The target is small ribosomal subunit protein bS6 from Verrucomicrobiota: MKHYESTFILDIQGKEDGVDAAIADIKSTIEALGGKVSGTQRMDRRKFERQAGKLDHGYYLGVSFQLAPTKLGELKAKFQFDERVYRQYHLAKESKPAPTAA

The starting nanobody, numbered sequentially along its chain, is: QVQLVESGGGSVQAGGSLRLSCAASGTTLSDYAMGWFRQAPGKEREGVAALISGIGLTYYADSVKGRFTVSLDNAKNTVYLQMNSLKPEDTALYYCAAGRMETGEVFDPSEYDYWGQGTQVTVSA

Backbone model:
Amino acid sequence: MKHYESTFILDIQGKEDGVDAAIADIKSTIEALGGKVSGTQRMDRRKFERQAGKLDHGYYLGVSFQLAPTKLGELKAKFQFDERVYRQYHLAKESKPAPTAA
Amino acid sequence: QVQLVESGGGSVQAGGSLRLSCAASGTTLSDYAMGWFRQAPGKEREGVAALISGIGLTYYADSVKGRFTVSLDNAKNTVYLQMNSLKPEDTALYYCAAGRMETGEVFDPSEYDYWGQGTQVTVSA
């Protein structure tokens, strides 16, 4: 298991509940892969430093989780072609000692 | 076609500073994810800092956070790594890398398509 701090940049096309749905799907996918979500952080809409194709802004979402590194590819693939997810960047953090089973 | 050339390495005493440069030709860096990696003898290559151009995201390894700063000068098509408060543990061959990263792990070397030849940084106690 590794700790990840990942950034998802969402293109929600003005749908108010699109962010909540995307968060739920990301959490559900991580859990289905045997991971654990430790937190999510909405960083709101931000304007890009340069226009990226037709988009000039996105909704930035932070997700902190644990996942086996061999499963990260499946997580990436799940959202790679999701119209709601414009970009995803994953930062592996140094592992912490496993908590004692008490 | 795309070429990355690092410079600015050298020897410095602990507590000192160095600024590494990575000049690009054959492309515009503002379209890329840029990474700095390092490898000490007998160790695996590790990510140090990354910058996702256009989107405004930067990442740092925990071991260098607060001491190192990555930046891009678009006019010079050059990415920099400012290294302050250097420690002997920072001694390594430092590489600049570039890749188109729409999705990926920011410190996974396989996400980067172009690499420089490296510049040596040596920090003495």

Every structure and binding change described here is a computer prediction, not an experimental observation.

What is the expected effect of changing the binder's leucine 57 to tyrosine and tyrosine 59 to tryptophan in CDR2, and glutamate 111 to serine in CDR3? Binding is expected to fall sharply. Originally, Leu57 and Tyr59 rest against target Tyr89 and its neighbours, while Glu111 forms a salt bridge with target Lys76. Larger rings may fit poorly, and serine has no charge, but the variant's placement is too uncertain to tell what matters. The starting nanobody remains the working design.

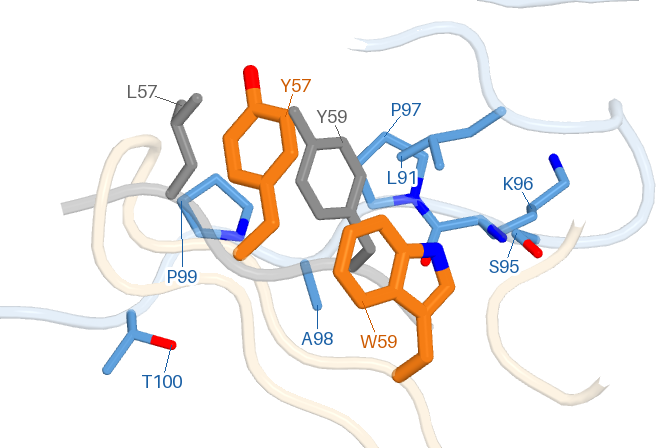
Leucine 57 to tyrosine and tyrosine 59 to tryptophan (old side chains gray, new ones orange), with target Leu91 and Ser95 through Thr100 in blue. Each close-up shows one of several predicted models, with close polar atoms joined by dashes; only those that persist from model to model count as bonds in the text.

Is the predicted effect on affinity of tyrosine 59 to leucine, with glycine 104 to aspartate in CDR3, positive, negative or null? Strongly negative. Tyr59 hydrogen-bonds to target Thr7 and covers target Tyr89 and Leu91, all of which leucine only grazes. Asp104 gains a salt bridge to target Lys76 but loses glycine's backbone hydrogen bond with target Gln88, and binder Met101 loses its own to target Tyr89. The new charge pair apparently cannot repay these losses.

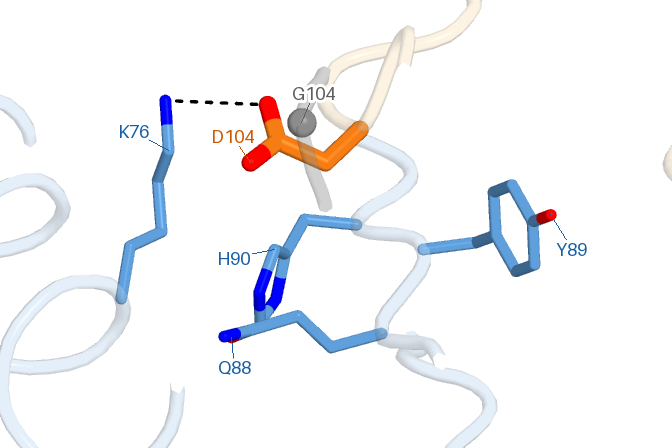
Glycine 104 to aspartate, with target Lys76, Gln88, Tyr89 and His90.

Suppose we change aspartate 31 to asparagine in CDR1 and leucine 57 to phenylalanine. Would the nanobody become a poorer binder? Yes, the prediction is a poorer one. Neutral Asn31 gives up the salt bridge to target Arg50. Phe57 keeps leucine's contacts with target Thr7 and Tyr60 but trades Tyr89 for Met43 and Arg46, while binder Ile55 loses its backbone hydrogen bond to target Tyr60. Either mutation could be responsible.

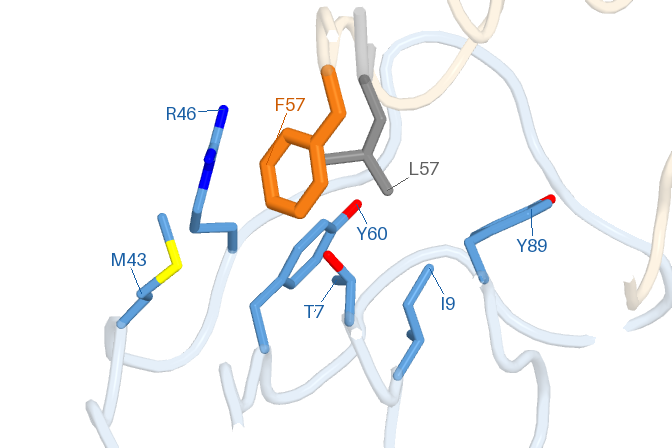
Leucine 57 to phenylalanine, with target Thr7, Met43, Arg46, Tyr60 and Tyr89.

Would serine 30 to glutamate, isoleucine 55 to leucine and glutamate 102 to phenylalanine, one in each CDR, disrupt binding? Yes, severe disruption is predicted. In the working design, Ser30 hydrogen-bonds through its backbone to target Arg50, Ile55 nestles among target Ile9, Tyr60, Arg87 and Tyr89, and Glu102 leans on target Arg87. No reliable complex emerges, so contacts cannot explain the loss.

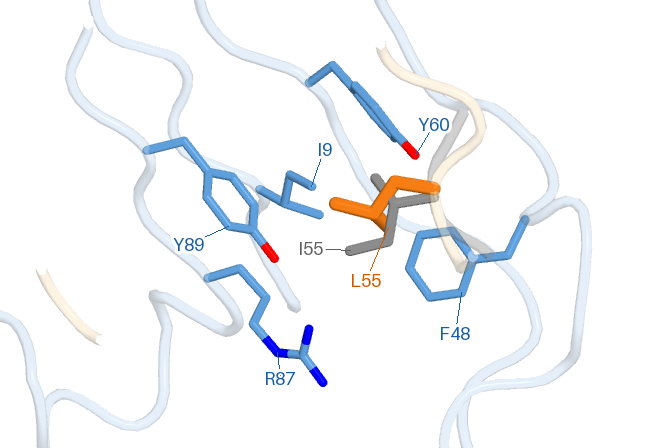
Isoleucine 55 to leucine, overlaid on the earlier design's pose, with target Ile9, Phe48, Tyr60, Arg87 and Tyr89.

Does combining leucine 57 to phenylalanine with methionine 101 to leucine and glycine 104 to asparagine improve binding? No, predicted binding is far worse, with no dependable pose. In CDR3, Met101 and Gly104 normally hydrogen-bond through their backbones along the target's Gln88–His90 strand. Such close pairing may favor glycine at 104, though the other mutations cloud that inference.

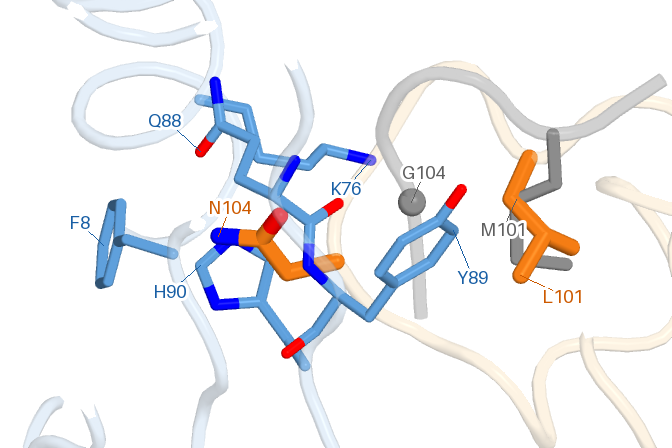
Glycine 104 to asparagine and methionine 101 to leucine, overlaid on the earlier pose, with target Lys76, Gln88, Tyr89 and His90.

What should we expect from isoleucine 55 to glutamine and threonine 103 to serine? Much weaker predicted binding. Glutamine puts a polar amide where isoleucine meets largely hydrophobic target side chains. Serine removes a methyl group from CDR3's Thr103, which lies against target Gln80 and Gln88. Both could cost packing, but the model cannot place this variant with confidence.

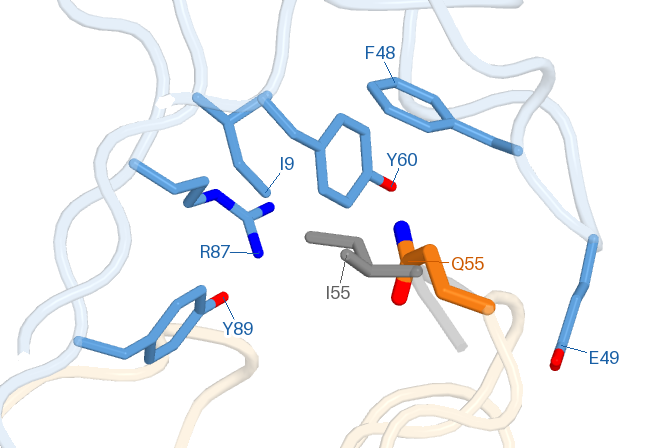
Isoleucine 55 to glutamine, overlaid on the earlier pose, with target Ile9, Phe48, Tyr60, Arg87 and Tyr89.

Is the computed effect of aspartate 31 to leucine, isoleucine 52 to valine and tyrosine 59 to isoleucine positive, negative or null? Very negative. The mutations remove the charge facing target Arg50 and shrink CDR2 side chains that rest on target Tyr89. Thinner coverage of that ring is a plausible cause, although no trustworthy structure supports it.

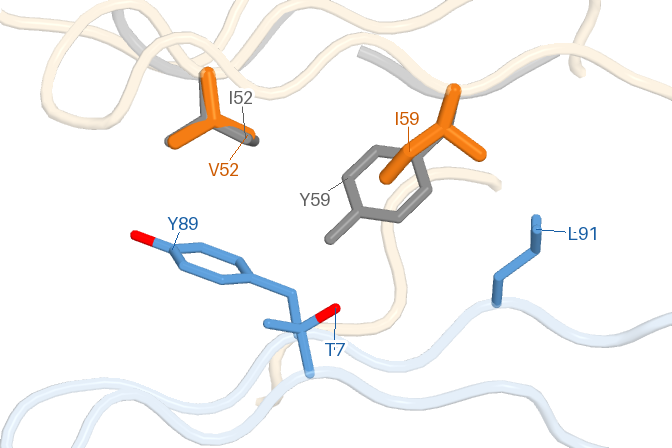
Tyrosine 59 to isoleucine and isoleucine 52 to valine, overlaid on the earlier pose, with target Thr7, Tyr89 and Leu91.

Suppose glycine 54 to threonine, leucine 57 to histidine and glutamate 102 to tryptophan are present. Is this a poorer binder? Yes, a far poorer one in the model. Gly54, in CDR2, normally pairs its backbone with the target loop at Glu49 and Arg50. The variant adds a branched side chain there and rings at the other positions, but its unresolved pose leaves the cause open.

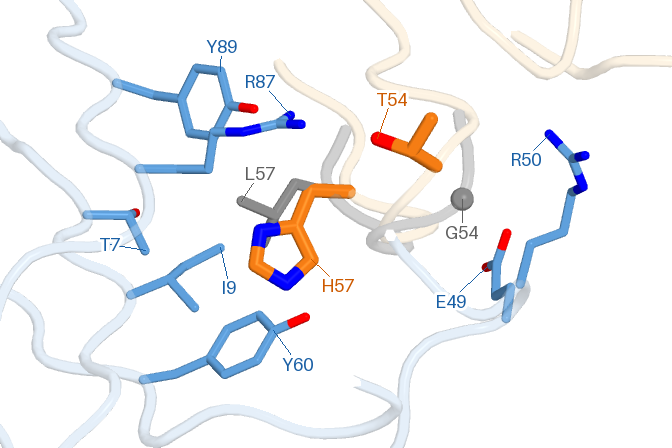
Glycine 54 to threonine and leucine 57 to histidine, overlaid on the earlier pose, with target Thr7, Glu49, Arg50, Tyr60 and Tyr89.

Would isoleucine 52 to tyrosine, tyrosine 59 to aspartate and glutamate 102 to glycine disturb binding? Yes, badly, according to the prediction, which finds no convincing arrangement. Aspartate brings a charge to where a ring covered target Tyr89 and Leu91, tyrosine may crowd the space Ile52 occupied, and glycine leaves no side chain to meet target Arg87.

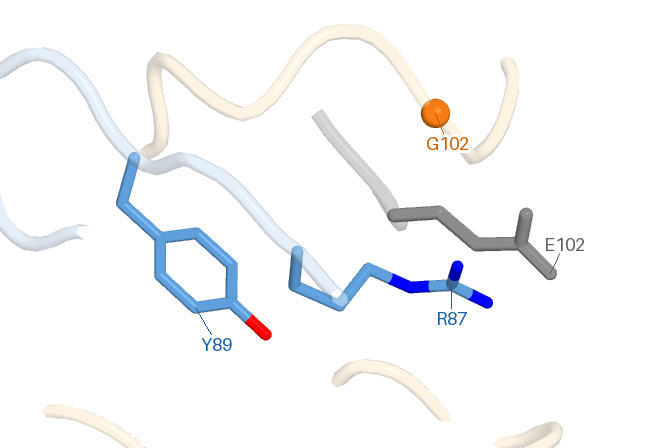
Glutamate 102 to glycine, with target Arg87 and Tyr89.

Does the nanobody bind better with isoleucine 52 to phenylalanine, tyrosine 59 to leucine and threonine 103 to leucine? No, it is predicted to bind much worse. Its position on the target is uncertain, but leucine cannot reproduce Thr103's side-chain hydrogen bonding to target Gln88. Every variant so far without a ring at binder position 59 has also fared badly, always alongside other mutations.

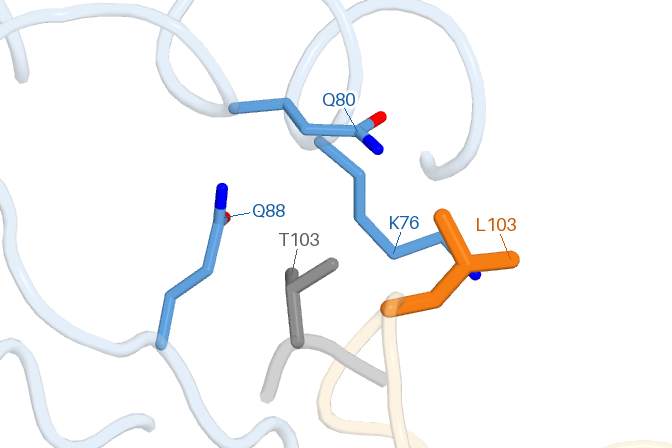
Threonine 103 to leucine, overlaid on the earlier pose, with target Lys76, Gln80 and Gln88.

What is the expected effect of serine 30 to arginine and threonine 103 to valine? A large drop in predicted binding. Arg30 touches target Glu49 and Arg50, but the whole nanobody shifts, breaking binder Gly54's backbone bonds to those residues. Val103 leaves target Gln80 and Gln88 for Leu72, Lys76 and His90. Valine resembles threonine without its hydroxyl, so polar bonding here may help hold the pose.

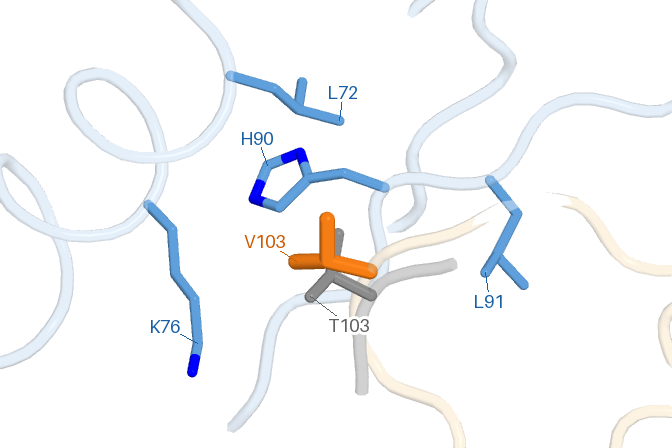
Threonine 103 to valine, with the old binder laid onto the new pose and target Leu72, Lys76, His90 and Leu91.

Is the modelled effect on affinity of isoleucine 55 to valine and glutamate 102 to asparagine positive, negative or null? Positive. Val55 keeps target Ile9 and the backbone bond to Tyr60, and meets Phe48 while giving up packing on Tyr60, Arg87 and Tyr89. Asn102 hydrogen-bonds to target Arg87, which glutamate only leaned on. Those bonds may outweigh one that binder Thr103 loses to the target's Gln88 backbone, though neither mutation is tested alone. This variant becomes the working design.

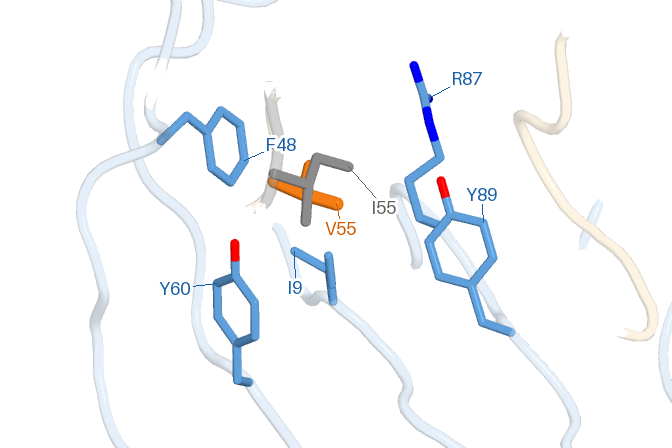
Isoleucine 55 to valine, with target Ile9, Phe48, Tyr60, Arg87 and Tyr89.

Suppose we add glycine 54 to aspartate, tyrosine 59 to phenylalanine and threonine 103 to histidine. Would the binder become poorer? No, it is predicted to be far better. Asp54 pairs its backbone with target Glu49 and Arg50 and adds a salt bridge to target Arg87. Phe59 loses the hydrogen bond to target Thr7 but still covers Tyr89 and Leu91, suggesting that the ring matters more than the hydroxyl. His103 hydrogen-bonds to target Gln88 and extends threonine's packing to Gln80, Val85 and Arg87, while binder Asn102 gains a backbone bond with target Gln88. All three mutations enter the working design, sharing the credit.

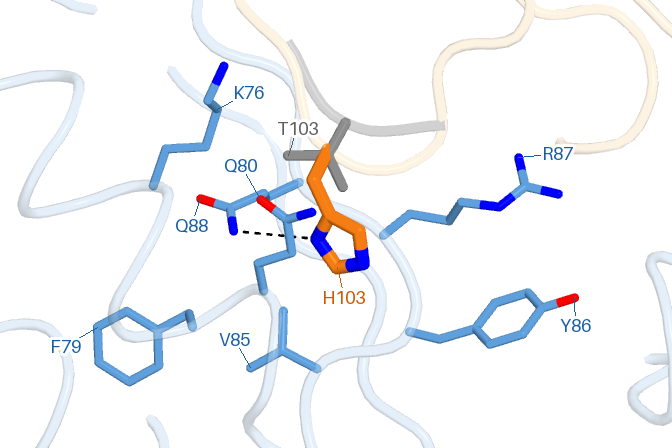
Threonine 103 to histidine, with target Gln80, Val85, Arg87 and Gln88.

Would aspartate 54 to leucine and asparagine 102 to alanine disrupt binding? No, predicted binding looks undisturbed. The salt bridge and side-chain hydrogen bond to target Arg87 disappear, but Leu54 lies against target Arg50 and Ala52, and backbone bonds to target Glu49 and Gln88 survive. The polar links to Arg87 therefore seem replaceable, perhaps by packing. With no gain, the working design stays.

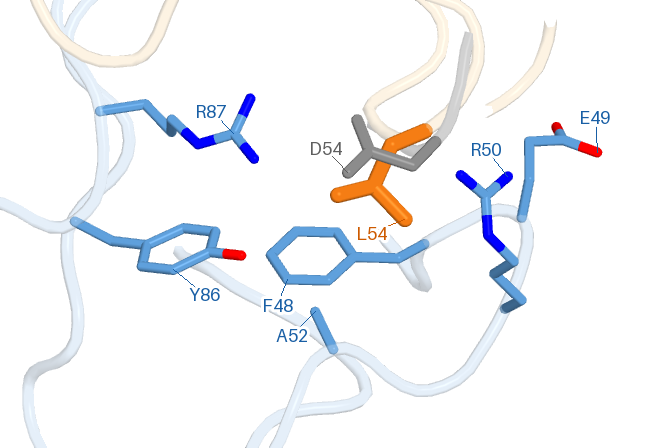
Aspartate 54 to leucine, with target Glu49, Arg50, Ala52 and Arg87.

Do valine 55 to leucine, asparagine 102 to phenylalanine and glutamate 111 to glutamine improve binding? No, computed binding stays about the same, and they are not kept. Leu55 adds packing on target Arg87 and Tyr89, and Phe102 on target Gly53 and Tyr86, possibly offsetting the lost hydrogen bond to target Arg87 and salt bridge to Lys76. Leu55 and Phe102 appeared in a much weaker variant earlier, so context matters.

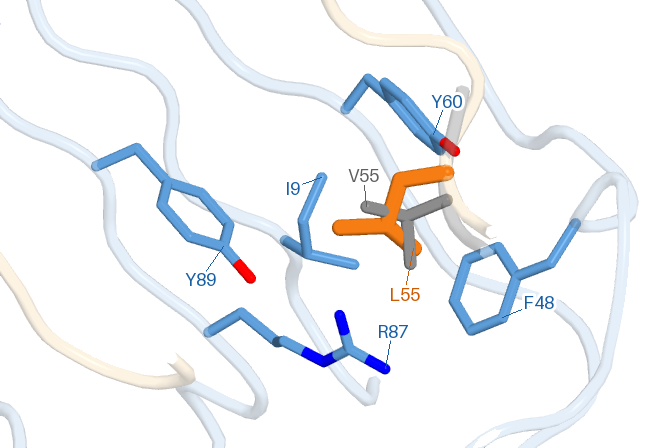
Valine 55 to leucine, with target Ile9, Phe48, Tyr60, Arg87 and Tyr89.

What should we expect from glycine 56 to arginine in CDR2, with valine 106 to glycine and phenylalanine 107 to tyrosine in CDR3? Binding is expected to diminish. Arg56 turns a glancing contact with target Glu49 into a salt bridge, and Tyr107 stays on target Leu91. However, Gly106 loses valine's packing on target Tyr89, and binder Asp54 loses its backbone bond with target Arg50. These losses probably dominate.

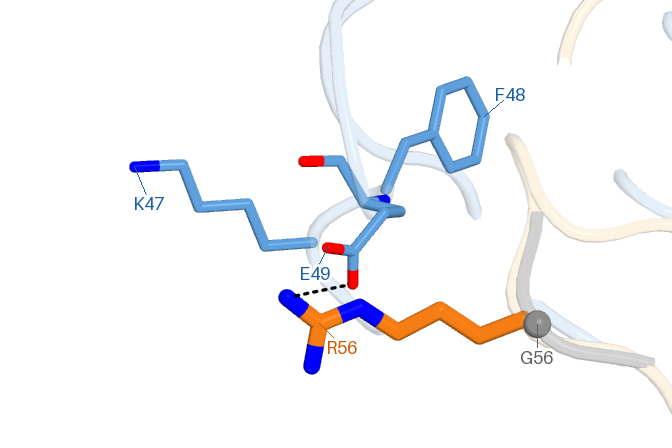
Glycine 56 to arginine, with target Lys47, Phe48 and Glu49.

Is the predicted effect of serine 53 to glutamine in CDR2, histidine 103 to threonine and glutamate 111 to methionine positive, negative or null? Negative. Gln53, like serine, hardly reaches the target. Thr103 still hydrogen-bonds to target Gln88 but abandons Val85 and Arg87, and Met111 loses the salt bridge to target Lys76. Since a variant without that bridge held level earlier, losing histidine may matter more.

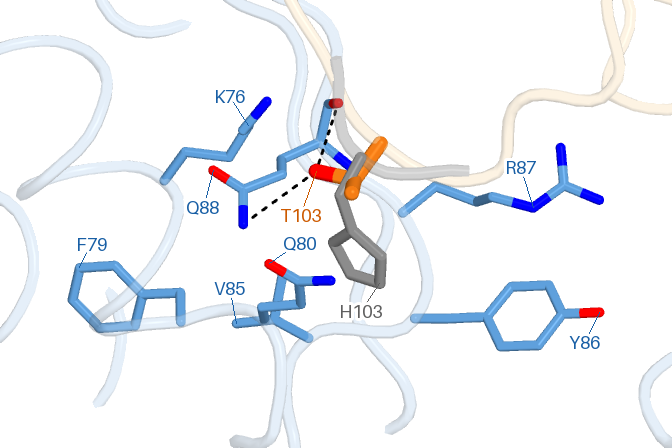
Histidine 103 to threonine, with target Lys76, Gln80, Val85, Arg87 and Gln88.

Suppose we introduce serine 53 to methionine and leucine 57 to tryptophan. Is the result a poorer binder? Yes, poorer by prediction. Met53 remains peripheral. Trp57 repeats what phenylalanine did, leaving target Tyr89 for Met43 and Arg46, and binder residue 55 again loses its backbone bond to target Tyr60. The repetition suggests that a ring at 57 unsettles CDR2.

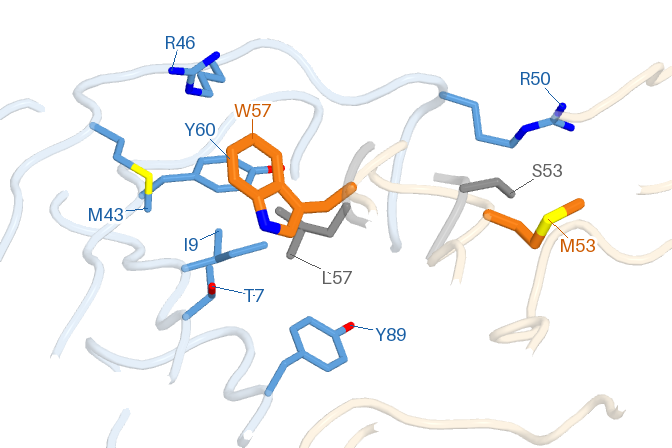
Leucine 57 to tryptophan and serine 53 to methionine, with target Thr7, Met43, Arg46, Arg50, Tyr60 and Tyr89.

Would valine 55 to leucine, histidine 103 to phenylalanine and valine 106 to proline disrupt binding? Yes, the model expects weaker binding. Leu55 packs as it did when tolerated. Phe103 loses the hydrogen bond to target Gln88 and the contacts with Val85 and Arg87. Pro106 still touches target Tyr89 but, lacking a backbone NH, loses the bond to His90. The CDR3 mutations are the likelier cause.

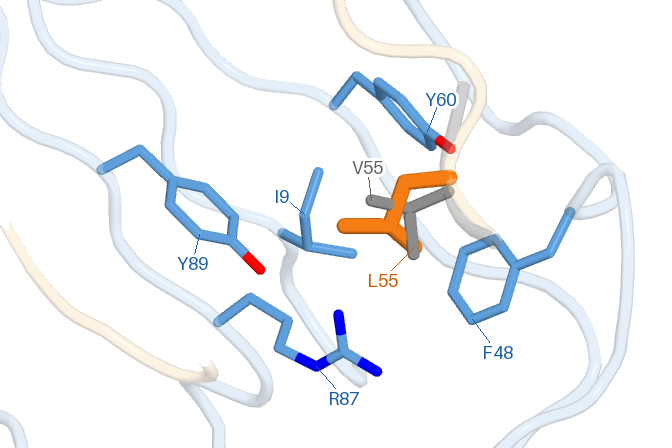
Valine 55 to leucine, with target Ile9, Phe48, Tyr60, Arg87 and Tyr89.

The best design carries Asp54, Val55, Phe59, Asn102 and His103, and is predicted to bind far better than the start, with a confidently modelled interface: QVQLVESGGGSVQAGGSLRLSCAASGTTLSDYAMGWFRQAPGKEREGVAALISDVGLTFYADSVKGRFTVSLDNAKNTVYLQMNSLKPEDTALYYCAAGRMNHGEVFDPSEYDYWGQGTQVTVSA

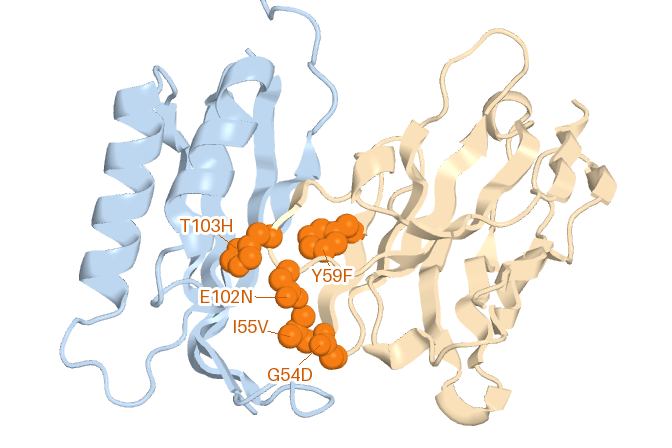
The final complex, with the target pale blue, the binder pale orange and side chains that differ from the start as orange spheres.

For this target, the predictions favor a CDR3 whose backbone pairs with the target's Gln88–His90 strand, and a CDR2 that bonds to the target's Glu49–Arg50 loop and Tyr60. Target Tyr89 is best kept covered by hydrophobic side chains: the binder's Ile52, Leu57, Met101 and Val106, plus phenylalanine or tyrosine at 59, which also covers target Leu91. Binder position 55 suits an aliphatic residue against target Ile9, and 103 suits histidine, which combines broad packing with a hydrogen bond to target Gln88. Binder positions 54, 102 and 111 appear more forgiving.

The predictions disfavor rings at binder position 57, loss of the ring at 59, nonpolar residues at 103, replacing Gly104, and glycine or proline at 106, although each was tested only in combination. They also caution against gaining a salt bridge at the expense of backbone hydrogen bonds and packing.